# Tuning a nanobody against an antibiotic biosynthesis monooxygenase

One arginine stands out on the target, an antibiotic biosynthesis monooxygenase from Gammaproteobacteria. It sits on a loop, where the starting nanobody surrounds it with CDR1, CDR2 and a framework residue, while CDR3 reaches across to the neighboring helices.

Target sequence, possibly a single domain: MAIGMIARIKIQEGKNDEFEAVFKKLEAAVAENEDGCNFYSCHRTEDPNVYVVLEQYKDGDAMAAHGKSDHFRTFGREMGAFMDGRPDLEQLTSIS

Starting nanobody: QVQLQESGGGLVQAGGSLRLSCAASGGTSRIWKMGWFRQAPGKEREFVAASIFNSGITYYADSVRGRFTISRDNAKNTVYLEMNSLKPEDTAVYYCAANLPFGGYDIREEEADFWGQGTQVTVSS

Modelled complex:
Amino acid sequence: MAIGMIARIKIQEGKNDEFEAVFKKLEAAVAENEDGCNFYSCHRTEDPNVYVVLEQYKDGDAMAAHGKSDHFRTFGREMGAFMDGRPDLEQLTSIS
Amino acid sequence: QVQLQESGGGLVQAGGSLRLSCAASGGTSRIWKMGWFRQAPGKEREFVAASIFNSGITYYADSVRGRFTISRDNAKNTVYLEMNSLKPEDTAVYYCAANLPFGGYDIREEEADFWGQGTQVTVSS
């Protein structure tokens, strides 16, 4: 069963360019290093300070590998400087 | 300064259950993940479980999966470790640990930002 993830990230006022630049590096690293990740894509919302990340993993092991990966750790810590509070994360199970 | 206070340790017979608590205080709104490590006499400290606030994400060491459950109270910045089917090899000092920055879902010992003082769990046969 594929595992879906929605991450909602609030950023500090005026930090959009910095946050997006780091997130693009993370997206590239996921695409290069995580064969178990079907998609991993950050999106703007109607609120300019809120982003939504849409993610899907082939299974729980693939999601765990993402969570432990050096690239997620490195870029996640870097983007944390631009975030306003904790992200909200929702885990989903695919119907397929 | 964030401070972590463990409670709930004690002596229990094998097959028994125990619940540990770790309350965070002192500027805690930025704590993103909290978890538990343990150290048995003569051994290195090892990861037990972690919980990510504002999510359903939890992690467990293989040795405790299925027997231990980590849960959290986001409003109190508190995590709980429900330990069931306890074995003598679970005997250890249990330490609470916390991280501030976003990055990774696990807690690595060398990266924990805050540590509690520890609470003793002893499982008799």

Numbering is sequential along each chain, not an antibody scheme, which makes that arginine target Arg86. All structures here are predicted, and every binding outcome is computed from them rather than measured. Each mutant is built on the running best and compared with it.

## CDR3 along the target's helices

The predicted grip of the p.Pro101Ser mutant on the target tightens, making it the running best. In CDR3, Pro101 rests against target Arg77, whereas serine only grazes it. Binder Ile57 gains contact with target Leu89 as Tyr105 loses it, and binder Arg108 gives up a hydrogen bond to the backbone of target Lys68. These contacts do not explain the gain, though removing proline may let the loop relax.

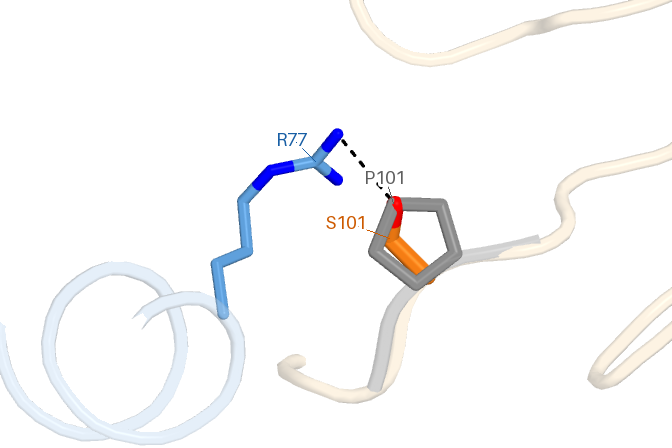
The p.Pro101Ser swap near target Arg77, with the old side chain gray, the new one orange and target residues blue. Throughout, dashed lines are the polar contacts of just the one model drawn; only those that persist from model to model count as bonds in the text.

The modeled complex suggests that p.Phe102Gln/p.Arg108Glu loosens binding, so the pair is dropped. Binder Phe102 nestles among target Phe72, Gly76, Met79, Met83 and Pro87. Glutamine keeps the last two and adds Gly80, but loses the others and a backbone hydrogen bond to target Arg77. At binder position 108, the charge reversal trades a salt bridge with target Asp70 for one with Arg73, and moves the like-charge pairing onto Asp70. A polar group in a greasy pocket is a plausible cost, but either swap could be responsible.

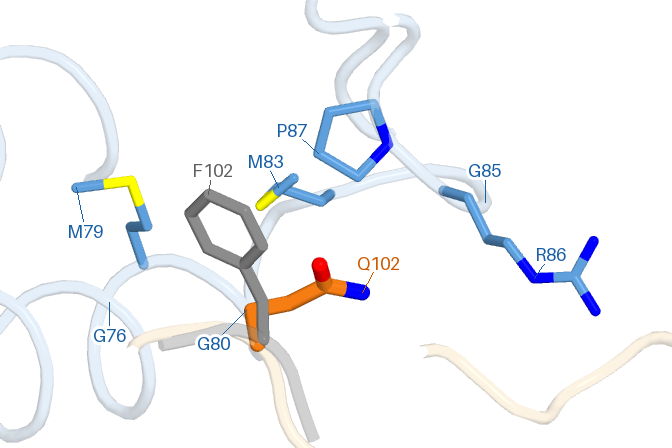
The p.Phe102Gln swap with target Gly76, Met79, Gly80, Met83 and Pro87.

## CDR2 at the target's strand

Consider p.Ser55Leu: predicted affinity falls, and serine stays. Both side chains touch target Leu89, but with leucine, binder Asn54 loses its backbone hydrogen bond to that residue and its packing on target Arg86. Binder Ile57 also slips off Leu89. The extra bulk probably pushes CDR2 away from the strand.

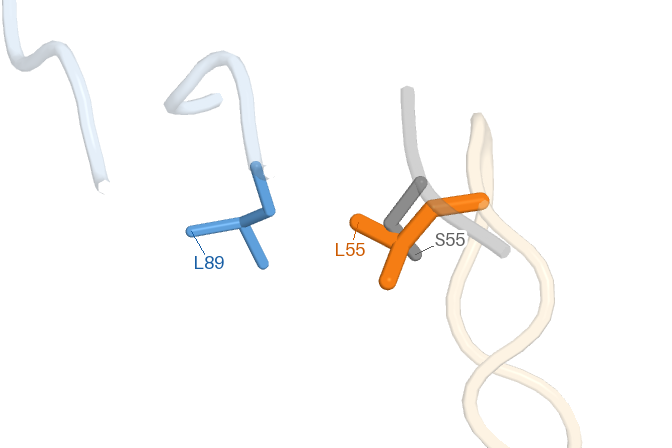
The p.Ser55Leu swap beside target Leu89.

## The aromatic residues and their surroundings

The computed grip of the p.Tyr105Pro mutant loosens sharply, and it is discarded. Binder Tyr105 lies against target Gly67 and Phe72 and forms a backbone hydrogen bond with Gly67. The mutant has no reliable pose to inspect, but proline removes the aromatic side chain and constrains the backbone, and either could unsettle CDR3.

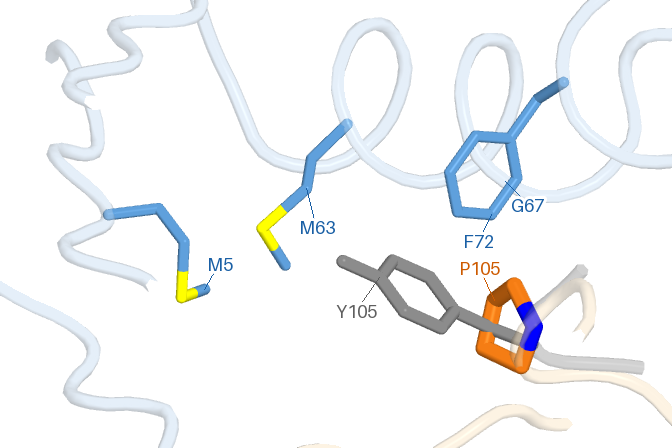
The p.Tyr105Pro swap with target Met5, Met63, Gly67 and Phe72.

Modeling suggests that p.Trp32Gln/p.Phe102Trp tightens binding, and both swaps carry forward. In CDR1, Trp32 covers target Met83, Gly85, Arg86 and Pro87; glutamine packs only on Arg86 and hydrogen-bonds to the Gly85 backbone. In CDR3, Trp102 keeps all of phenylalanine's contacts and extends to target Leu89. Binder Tyr105 also regains Leu89, and Asn54 packs on target Asp88. The larger ring may fill the pocket better, although its share of the gain is not isolated.

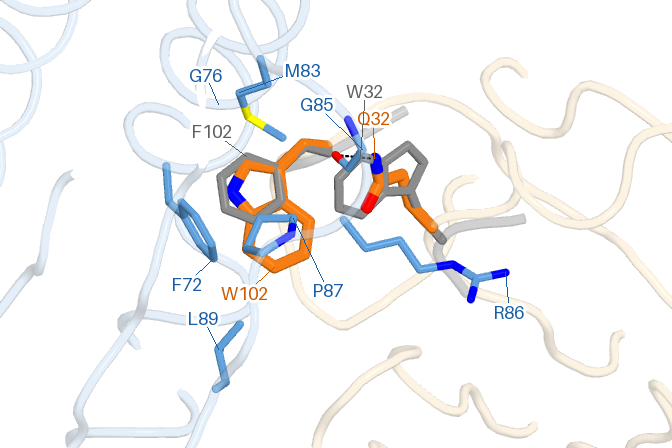
The p.Trp32Gln/p.Phe102Trp swaps with target Phe72, Met83, Gly85, Arg86, Pro87 and Leu89.

With p.Gly56Arg/p.Glu111Asp, predicted affinity rises, giving a new running best. CDR2 position 56 merely brushes target Leu89 before and after. In CDR3, Glu111 packs on and forms salt bridges with target Arg73 and Arg77, while the shorter aspartate keeps just the Arg73 bridge. Binder Tyr59 gains contact with target Gly67, and Gln32 loses its hydrogen bond. The contacts offer no clear reason for the improvement.

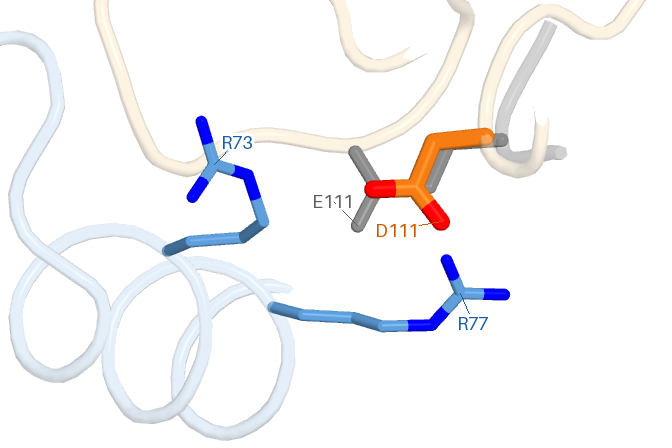
The p.Glu111Asp swap with target Arg73 and Arg77.

The p.Tyr105Arg/p.Asp111Glu mutant is predicted to grip far more loosely and is set aside. Binder Arg105 still holds target Gly67 and Phe72 but misses Leu89, while Glu111 keeps the bridge to target Arg73 and adds packing there. Binder Gln32 recovers its hydrogen bond, but CDR2 loses ground: Ile57 leaves target Met63, and Tyr59 loses Gly67 and its bond to the Ala64 backbone. Glutamate has served at 111 before, so a charge in tyrosine's largely nonpolar niche is the likelier culprit.

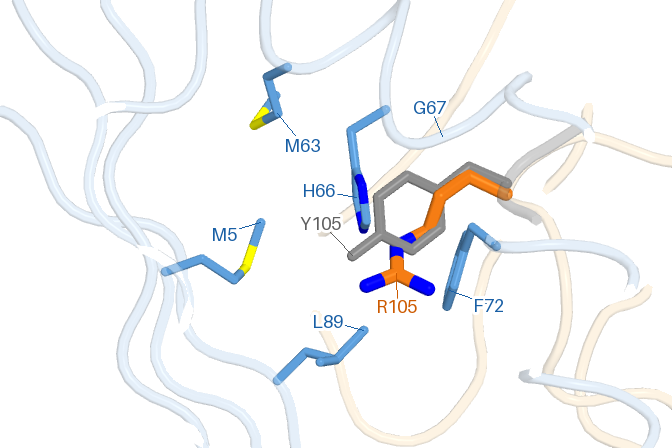
The p.Tyr105Arg swap with target Met5, Met63, Gly67, Phe72 and Leu89.

## CDR3 around target Phe72, Arg73 and Arg77

In the modeled complex, p.Gly104Thr weakens binding, so glycine remains. Binder Gly104 skims target Gly67, Phe72 and Arg73. Threonine packs on Arg73, but binder Asp106 loses both its salt bridge to that arginine and its contact with target Lys68, and Tyr59 leaves Gly67. A side chain here seems to displace its neighbors.

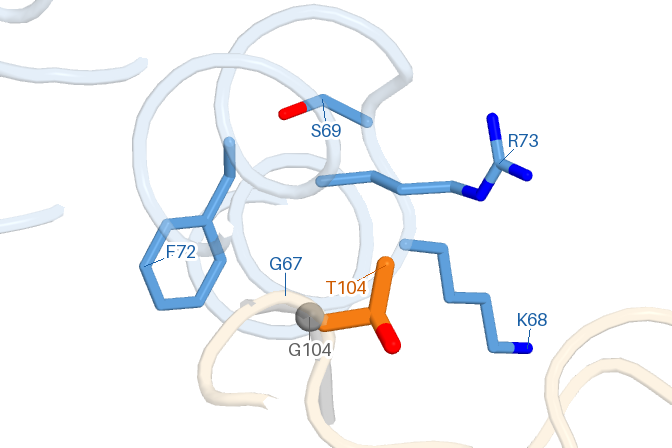
The p.Gly104Thr swap with target Gly67, Lys68, Phe72 and Arg73.

Consider p.Asn99Asp, which raises predicted affinity and joins the running best. Binder Asn99 has no lasting contact with the target, but aspartate forms a salt bridge with target Arg77, and binder Ser101 now hydrogen-bonds to the same arginine. Adding charge with almost no change in shape apparently outweighs the loss of binder Asp106's bridge to target Arg73.

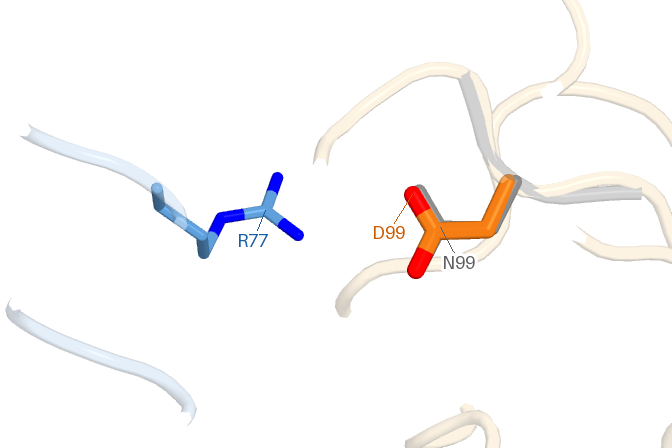
The p.Asn99Asp swap beside target Arg77.

The predicted grip of p.Trp102Thr/p.Tyr105Val is much looser, and neither swap is kept. Both binder positions retain their backbone hydrogen bonds, but Thr102 packs only on target Gly76 and Met83, and Val105 only on Gly67. Neither reaches target Phe72 or Leu89. Binder Ile57 and Tyr59 also lose target Met63 and Ala64, respectively. New polar links to target Lys68 and Arg73 do not seem to compensate for the missing nonpolar surface.

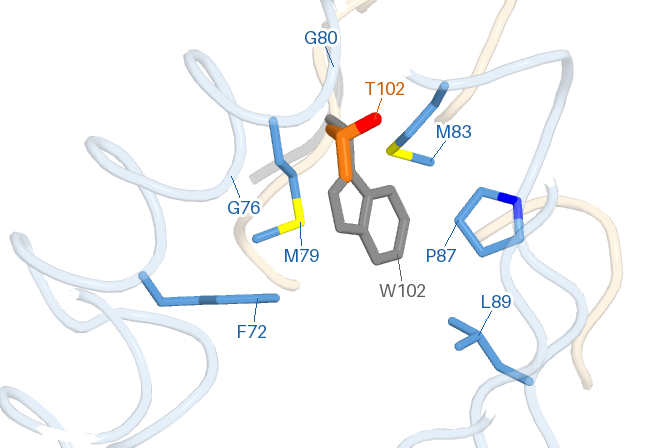
The p.Trp102Thr swap with target Phe72, Gly76, Met79, Met83, Pro87 and Leu89.

The model suggests that p.Gly104Ser loosens binding, so it is dropped. Like glycine, serine hardly meets target Gly67 and Phe72. Binder Gly103 gains a backbone hydrogen bond with target Arg73, but Asp99 loses its bridge to Arg77, Asp106 leaves Lys68 and Ile57 leaves Met63. Taken with threonine, this implies that the loop needs glycine's compactness or flexibility.

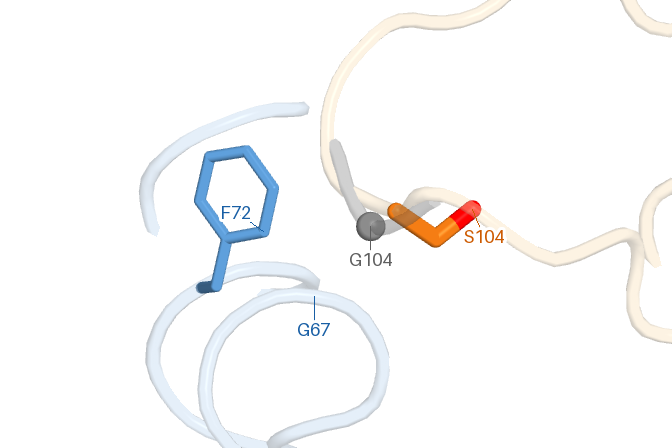
The p.Gly104Ser swap with target Gly67 and Phe72.

## The helix around target Gly67 and the strands nearby

With p.Asp106Glu, predicted affinity is about level, and the running best stands. Either acid at this CDR3 position leans on target Lys68. The mutant adds a backbone hydrogen bond from position 106 to target Gly67 and a salt bridge between binder Arg65 and target Asp61, showing that extra contacts need not bring a gain.

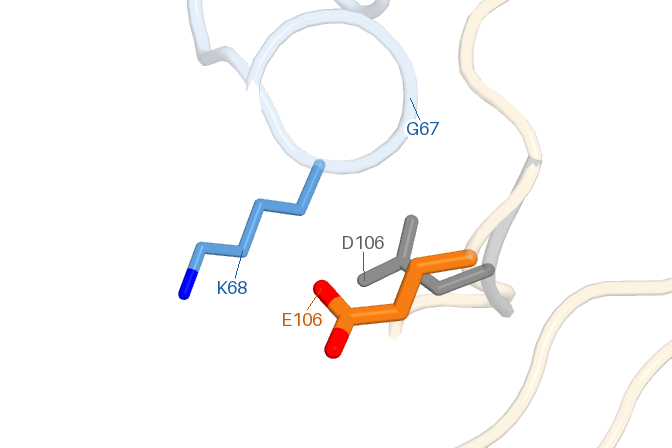
The p.Asp106Glu swap with target Gly67 and Lys68.

The computed grip of p.Gly104Met/p.Tyr105Phe loosens greatly, and the pair is rejected. No trustworthy pose emerges, so the fate of the contacts with target Gly67, Phe72 and Leu89 is unknown. Smaller side chains at binder position 104 already carry a cost, making methionine a reasonable suspect, but the loss of tyrosine's hydroxyl may matter too.

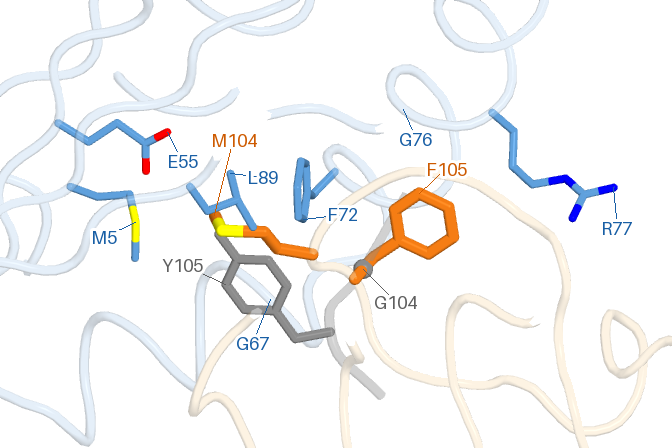
The p.Gly104Met/p.Tyr105Phe swaps with target Met5, Gly67, Phe72, Arg77 and Leu89.

The modeled complex suggests that p.Ile57Phe loosens binding considerably, so isoleucine stays. From CDR2, Ile57 fits against target Met5, Met63 and Leu89. Phenylalanine keeps both methionines but exchanges Leu89 for the polar Gln91. The flat, larger ring probably suits this hydrophobic patch less well than a compact, branched chain.

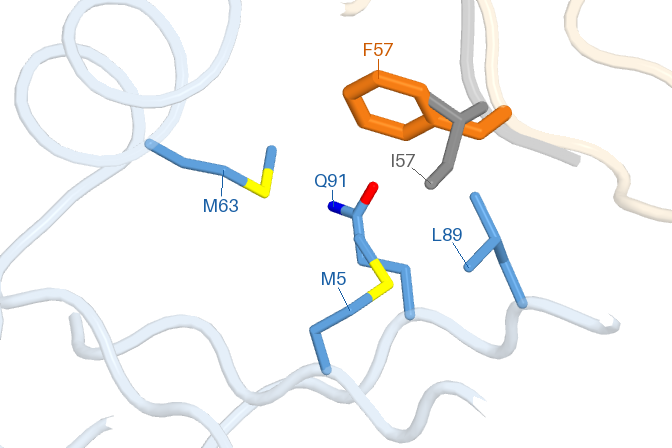
The p.Ile57Phe swap with target Met5, Met63, Leu89 and Gln91.

Consider p.Asp106Leu: predicted affinity barely moves, and it is not adopted. Leucine rests on target Lys68 just as aspartate does, suggesting that the charge at this binder position now contributes little.

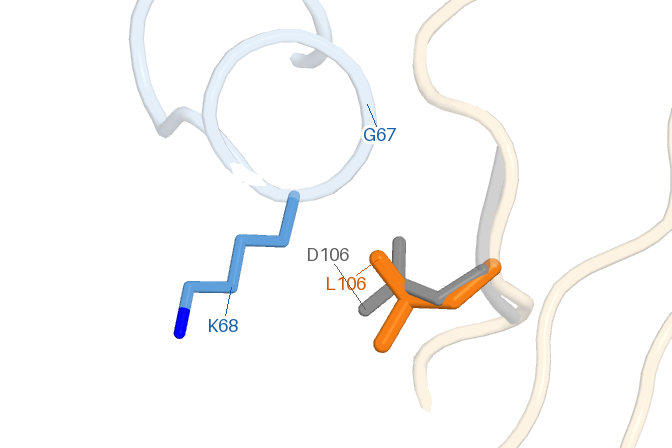
The p.Asp106Leu swap with target Gly67 and Lys68.

## The edges of CDR1 and CDR2

The predicted grip of p.Ser29Gly/p.Arg56Thr neither tightens nor loosens, leaving the running best unchanged. Binder position 29 only grazes target Arg86 with either residue, and Thr56 gives up arginine's faint touch on target Leu89. Both positions appear peripheral.

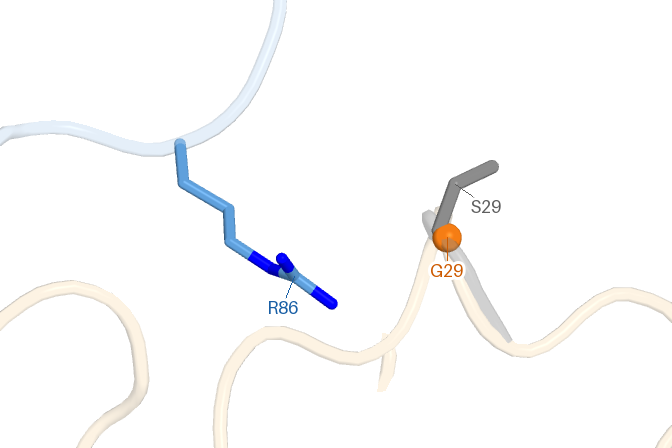
The p.Ser29Gly swap near target Arg86.

## The assembled interface

The best design overall carries p.Trp32Gln/p.Gly56Arg/p.Asn99Asp/p.Pro101Ser/p.Phe102Trp/p.Glu111Asp. It is predicted to bind far better than the start, with a confidently modeled interface.

Its sequence: QVQLQESGGGLVQAGGSLRLSCAASGGTSRIQKMGWFRQAPGKEREFVAASIFNSRITYYADSVRGRFTISRDNAKNTVYLEMNSLKPEDTAVYYCAADLSWGGYDIREEDADFWGQGTQVTVSS

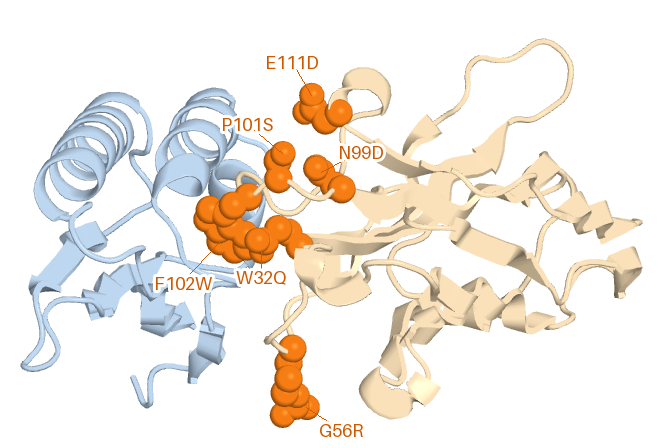
The whole final complex, with the target pale blue, the binder pale orange and side chains that differ from the start as orange spheres.

The predictions favor large aromatics around target Phe72 and Leu89: binder Trp102 in the pocket lined by Met79, Met83 and Pro87, and Tyr105 against Gly67. Beside them, they favor a branched aliphatic, binder Ile57, on target Met5, Met63 and Leu89. Target Arg73 and Arg77 suit short acids at binder positions 99 and 111, supported by Ser101, while binder Arg108 pairs with target Asp70. Target Arg86 stays held by the backbone of binder Thr28 and Ile31, with Gln32, Phe53 and Asn54 packed around it.

Binder positions 29, 56 and 106 look tolerant of the swaps tried. The predictions disfavor any side chain tested at 104, extra bulk at 55 or 57, proline at 105, and mutants that replace the rings at 102 or 105 with small, polar or charged residues.